# Nanobody design against a DUF995 domain-containing protein

The target is a DUF995 domain-containing protein from Paracoccaceae.

Target sequence: MRISFLAFLLTAATLAAAEETPVSTETFRAYAEGWTLYFEEDGEPFGAEAFRRDGTVTWKPEGGPCIDGVWGGDETGRICFLYPEAMACWRITRDGDGKIARMEDGSLEIRIVGRDRRPLVCGDEPAI

Starting nanobody, numbered sequentially along the chain: QVQLQESGGGSVQPGGSLTLSCAASGYSISNFLAGWFRQAPGKENEGVAAINDDGNGTTYADSVKGRFTISRDNAKDTVYLRMNSLKPEDTAIYYCASVAVTVTAADDGDYWGQGTQVTVSS

Modelled complex:
């Protein structure tokens, strides 16, 4: 019984740590440019981000408005986004058949769960 | 140690033009994002313009779109903001920033220059 509990805990920890490989800036750029990427946090929709070939992006948080920005990365694989009210940097890893994005301060982990060629649908407020 | 120094501010009449410069030292911005922010008296900082690492991707606040142009010269570690058709509401201290400012430390002054004053009045 004790061996089974330890094996369970070790398997879960080793599985999470052992299968991830870093994704370079160049690899991520090739993956993302011209696509809309869809994100989940803990299996729940988190948002979508449209990546354009000129390095501009549009972020639509789940249930929220679209926000325009720019993105880029450095030679170490640090992937950063600049929006009017926020800056955020991430590291991307490949996890088997998916990709995980982790904010550098450790506060957030989200999963890239898919992509397509559809533009984001941004709701406009008619009162302005 | 990162140092960003803005220059090119001044006083101009409505409809005038200015070009701001942001020179980086102790830190290369050639592979990082850059942006301009401004703070009017009694207001919070607002994003004005941003540019991606290769200079081809730019975004602008709606209030400046069509009037301001952000650009960069990575060989000189310098970012520019060309401001045309200036209005009194553009009066602010303008700051340049790099992407090295994290979301959790967004108000950390270590990633901002001292700013340059732009005043638009008749």
């Amino acid at each position: 019984m004790r061996i089974s509990f330890l094996a369970f805990l070790l398997t879960a920890a080793t599985l999470a740590a052992a299968e991830e490989t870093p994704v370079s800036t160049e690899t991520f750029r090739a993956y993302a440019e011209g696509w809309t990427l869809y994100f989940e946090e803990d299996g729940e929709p988190f948002g979508a981000e449209a990546f354009r070939r000129d390095g501009t992006v549009t972020w639509k948080p789940e249930g929220g408005p679209c926000i325009d920005g720019v993105w880029g990365g450095d030679e170490t694989g640090r992937i950063c986004f600049l929006y009017p009210e926020a800056m955020a940097c991430w590291r991307i890893t490949r996890d088997g058949d998916g990709k995980i994005a982790r904010m550098e301060d450790g506060s957030l982990e989200i999963r890239i769960v898919g992509r397509d060629r559809r533009p984001l649908v941004c709701g406009d407020e008619p009162a302005i | 140690q990162v140092q960003l120094q803005e220059s090119g501010g001044g006083s101009v009449q409505p409809g005038g033009s200015l070009t701001l410069s942001c020179a980086a030292s102790g830190y290369s911005i050639s592979n990082f994002l850059a942006g301009w922010f401004r703070q009017a008296p009694g207001k919070e900082n607002e994003g004005v313009a941003a540019i991606n690492d290769d200079g081809n991707g730019t975004t602008y606040a709606d209030s400046v779109k069509g009037r301001f142009t952000i650009s960069r010269d990575n060989a000189k570690d310098t970012v520019y903001l060309r401001m045309n058709s200036l209005k009194p509401e553009d009066t602010a201290i303008y700051y340049c920033a790099s992407v090295a400012v994290t979301v959790t430390a967004a108000d950390d002054g270590d990633y901002w220059g001292q700013g340059t004053q732009v005043t638009v009045s008749s």

All structures and binding outcomes here are computed predictions, not measurements.

## The loops facing the target's strands

The first design, N31D+D53N, ranks worse than the starting nanobody, which remains the incumbent. Binder position 31 in CDR1 has no stable contact in either form, and position 53 in CDR2 merely shifts from grazing target G73 to grazing G72. Binder L33 loses its packing against target V70, so the cost may be indirect.

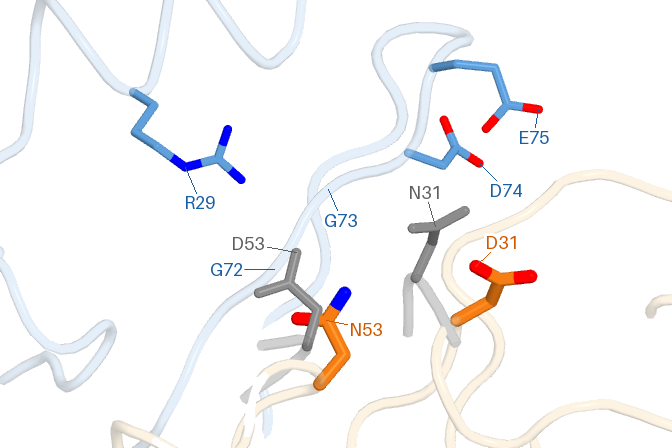
D53N+N31D near target G72, G73 and D74, with old side chains gray, new ones orange and target residues blue. Here and below, any dashes link polar atoms that lie close in one sampled model; some don't hold up in repeat predictions, and the text doesn't count them.

N52F+T59N+A100W brings a large predicted loss, and no reliable binding mode emerges. In the incumbent's CDR2, N52 hydrogen-bonds to the backbone of target D54 and rests on V70, while T59 lies against target D68 and G69. Phenylalanine cannot make that bond and may be too bulky, though the other mutations could share the blame.

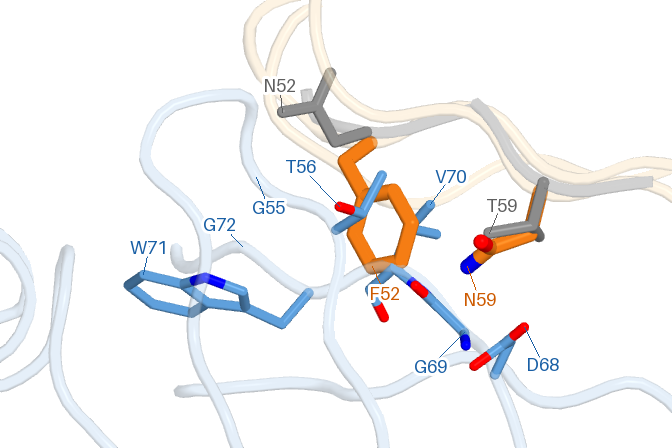
N52F+T59N laid onto the earlier pose, near target G55, T56 and D68 to G72.

With L33I+D53Y+T104N, the design ranks worse. Isoleucine keeps all of leucine's contacts, with target V70, W71, C80, F81 and L82. Binder Y53 and N104 find no stable partner, while binder A50 and A97 gain packing on target V70 and M87, respectively. These contacts do not explain the loss.

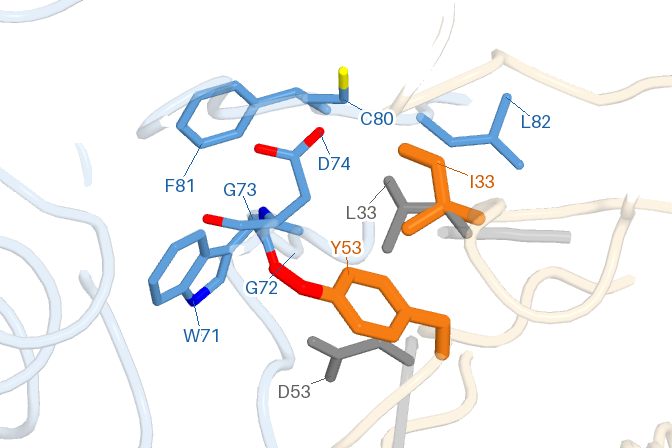
L33I+D53Y beside target W71 to D74 and C80 to L82.

A100P+T102S, in CDR3, gives a predicted gain and becomes the incumbent. Where alanine only brushed target R78, the backbone of P100 hydrogen-bonds to it, and binder S102 comes just within reach of target D74. Proline restricts the backbone and may hold the loop in a suitable shape, although its effect cannot be separated from the serine's.

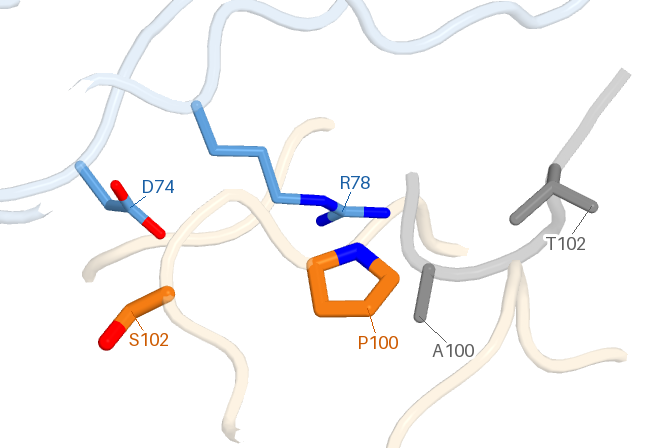
A100P+T102S near target D74 and R78, with the old binder laid onto the new pose.

## CDR2 and CDR3 around target D54 and D74

A50I+N52L ranks far worse and cannot be placed on the target with confidence. Binder A50 had packed against target L82, and isoleucine adds branched bulk there. Leucine at 52 is close to asparagine in size but lacks the amide that bonds to target D54. Either change could unseat CDR2.

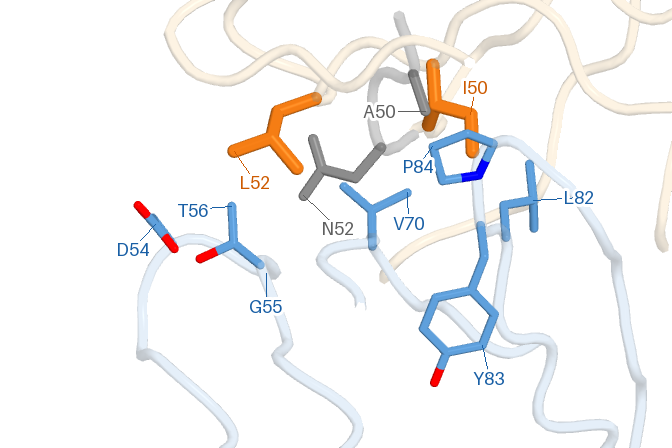
N52L+A50I among target D54, G55, V70 and L82.

A large predicted loss also follows G57S+T58E, again without a dependable pose. Binder G57 had formed a backbone-to-backbone hydrogen bond with target D54, and T58 had lightly touched target T56 and V70. Glycine may allow a conformation or close approach that serine resists, and glutamate adds negative charge near the acidic target D54.

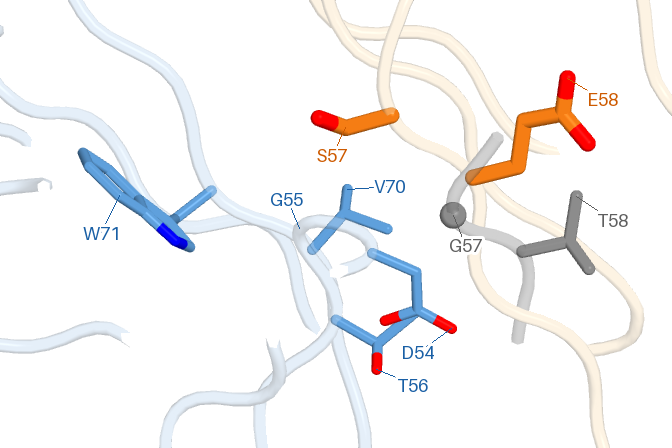
G57S+T58E beside target D54 to T56, V70 and W71.

N52T+V101I ranks better and is carried forward. Threonine gives up the bond to target D54 and packs against G55 and V70, while binder T59 gains contact with target T56. In CDR3, valine had lain on target G72 and G73 and bonded to the D74 backbone, whereas isoleucine packs across all three. Glycines leave a strand's surface exposed, which plausibly suits the longer aliphatic side chain.

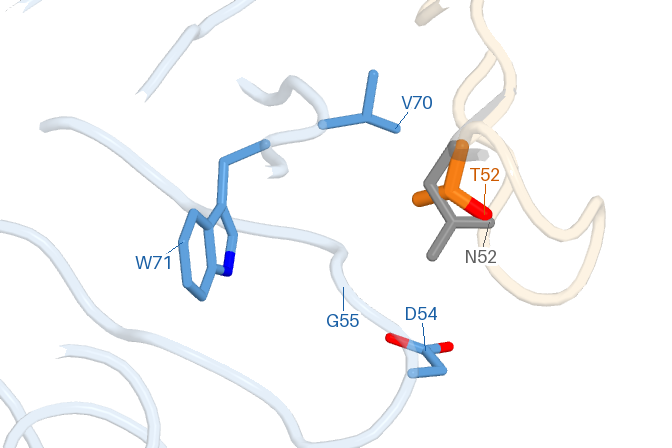
N52T near target D54, G55, V70 and W71.

S28P+T52N+V103S yields a predicted gain, making it the new incumbent. The restored N52 recovers its bond to the target D54 backbone. Binder position 103, which as valine only skimmed target R78, now hydrogen-bonds through its backbone to target D74. Position 28 in CDR1 has no lasting contact before or after. The two added bonds offer a likely explanation, but no single mutation can be credited.

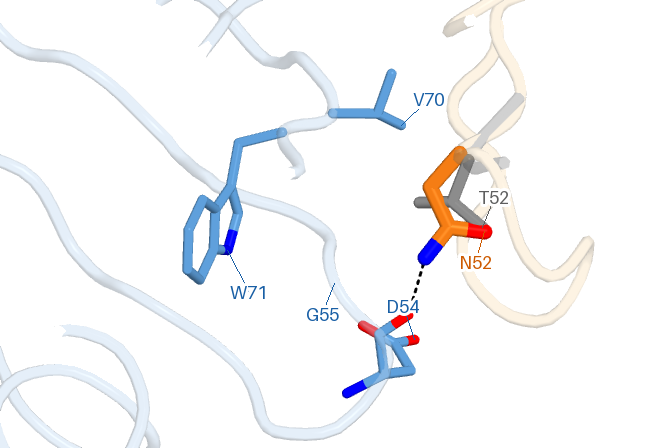
T52N near target D54, G55, V70 and W71.

For N52T+I101V, the predicted loss is large. Threonine again trades the target D54 bond for packing on G55. Valine retains packing on target D74 but loses isoleucine's contacts with G72 and G73 and its backbone bond to R78. Binder S103 also loses its bond to target D74, and a new backbone bond between binder G47 and target P84 does not compensate. Since T52 was part of an earlier gain alongside I101, the shorter side chain at 101 is the likelier cause.

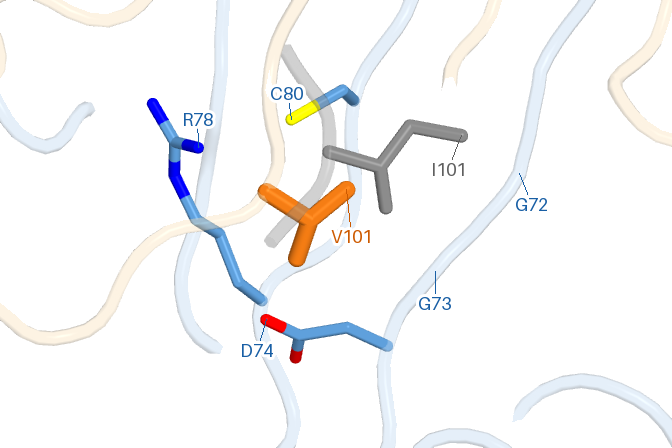
I101V beside target G72 to D74, R78 and C80.

## The hydrophobic patch around target L82 and its margins

The design with A34V+G35V+I101F ranks far worse, leaving no credible pose. Binder A34 and G35 had only grazed target L82, and valines there add bulk that could disturb the nanobody's own packing. A rigid ring at 101 may also fit poorly where isoleucine lay along target G72 to D74.

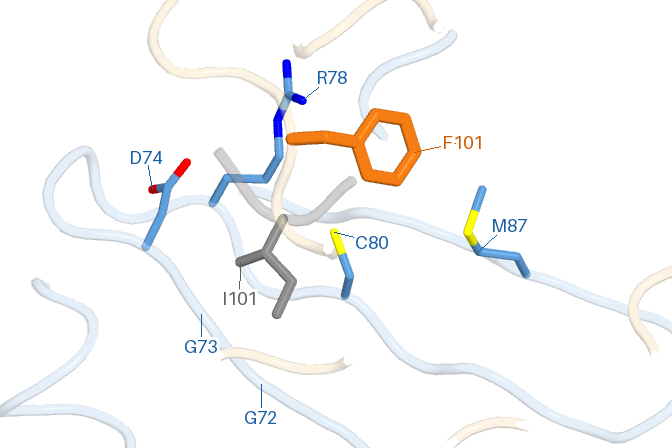
I101F near target G72 to D74, R78, C80 and M87.

A34V+N56G leaves the ranking essentially unchanged, and the incumbent stays. Before and after, binder position 34 makes only marginal contact with target L82, as does position 56 with target D54. Valine at 34 thus appears tolerable, which points to G35V, I101F or the combination as the source of the preceding loss.

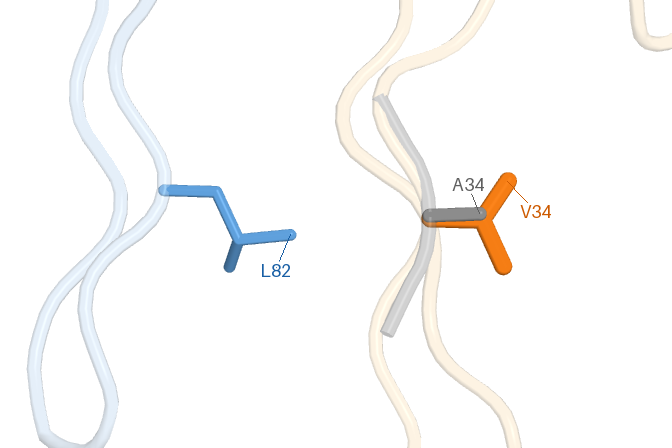
A34V beside target L82.

N52R+G57K+S103Y produces a large predicted loss, with no trustworthy placement. All three replaced residues had made hydrogen bonds: N52 and G57 to target D54, and S103 to target D74. Positive charges might seem suited to an aspartate, but the bonds at D54 involve its backbone, and long side chains probably obstruct that close approach. Tyrosine adds further bulk in CDR3.

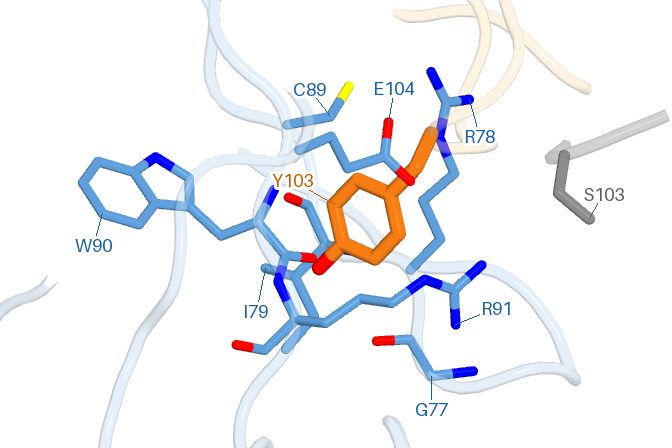
S103Y laid onto the earlier pose, near target R78, C89 and R91.

L33I+G57S likewise ranks far worse and has no well-defined pose. Isoleucine at 33 preserved leucine's target contacts in an earlier design, whereas serine at 57 has now twice accompanied loss of the pose. Suspicion therefore falls mainly on replacing the glycine that pairs with the target D54 backbone.

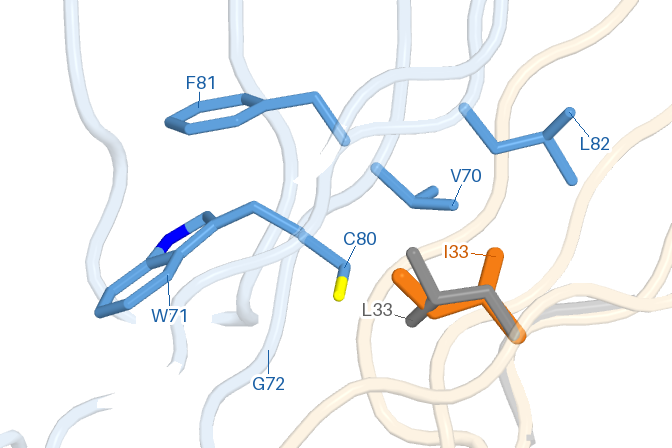
L33I laid onto the earlier pose, among target V70 to G72 and C80 to L82.

The result of L33Y+S103G is a large predicted loss, and the complex cannot be modelled reliably. Leucine had nestled among target V70, W71 and C80 to L82, a largely hydrophobic site where a bigger, hydroxyl-bearing ring may not fit. Glycine could in principle keep the backbone bond to target D74, but may loosen CDR3.

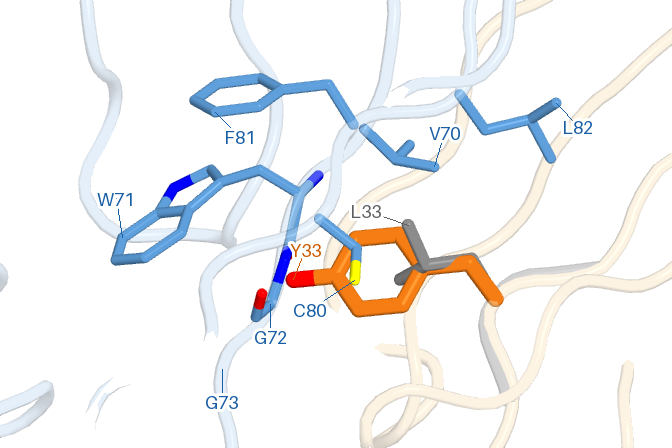
L33Y laid onto the earlier pose, among target V70 to G73 and C80 to L82.

A50L+S102W ranks about level with the incumbent and is not kept. Leucine extends alanine's packing on target V70 and L82 to Y83 and P84. Tryptophan turns light contacts into packing on target D74 and a backbone bond to R78. However, binder F37 and D110 lose contact with target M87, and binder V99 with target C80, so the added bulk seems to redistribute the interface without improving it.

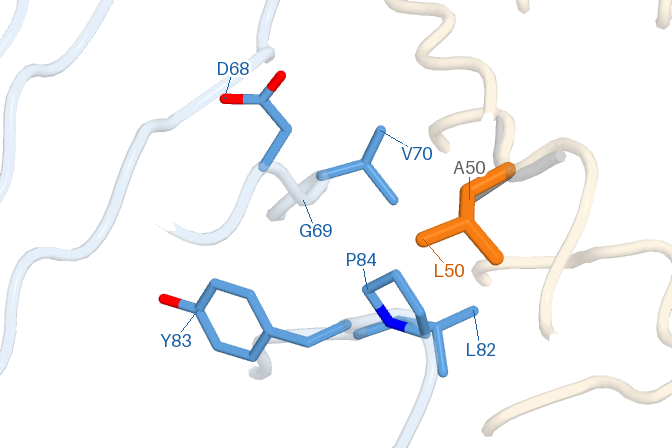
A50L near target V70 and L82 to P84.

A50G+N52K ranks far worse, with no convincing binding mode. Glycine removes the methyl group that met target V70 and L82, while lysine replaces the compact amide bonded to target D54 with a long, charged chain. Either may contribute.

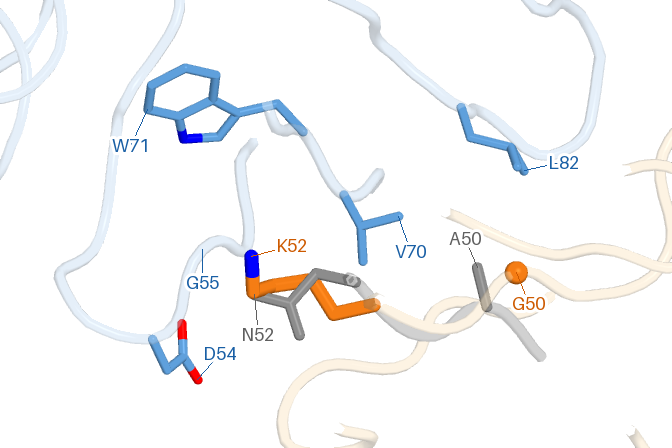
N52K+A50G near target D54, G55, V70, W71 and L82.

## The interface as a whole

The best design is the incumbent established by S28P+T52N+V103S. It differs from the start by S28P+A100P+V101I+T102S+V103S, ranks far better, and has a confidently predicted interface.

Final sequence: QVQLQESGGGSVQPGGSLTLSCAASGYPISNFLAGWFRQAPGKENEGVAAINDDGNGTTYADSVKGRFTISRDNAKDTVYLRMNSLKPEDTAIYYCASVPISSTAADDGDYWGQGTQVTVSS

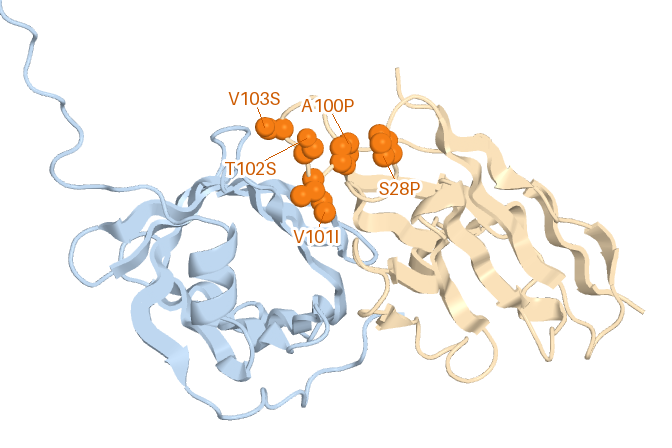
The final complex, with the target pale blue, the binder pale orange and side chains that differ from the start as orange spheres.

The predictions favor a binder that covers the target's hydrophobic strand surface and anchors itself with hydrogen bonds on either side. At the center, binder L33 supplies a medium aliphatic side chain for target V70, W71 and C80 to L82. Binder F37, A50, V99, D110 and W112 collectively extend the packing across target L82, P84 and M87.

In CDR2, the models favor asparagine at 52 and glycine at 57 against the target D54 backbone, with T59 resting on target T56, D68 and G69. Threonine at 52 can be accommodated alongside I101. In CDR3, they favor isoleucine at 101 over target G72 to D74, with P100 and I101 bonding through their backbones to target R78, and S103 to target D74.

The changes to avoid, though each was tried only in combination, are large or charged residues at 52, any side chain at 57, tyrosine at 33, and shortening I101 or making it aromatic. Extra bulk at 50 and 102 adds local contacts but brings no predicted gain.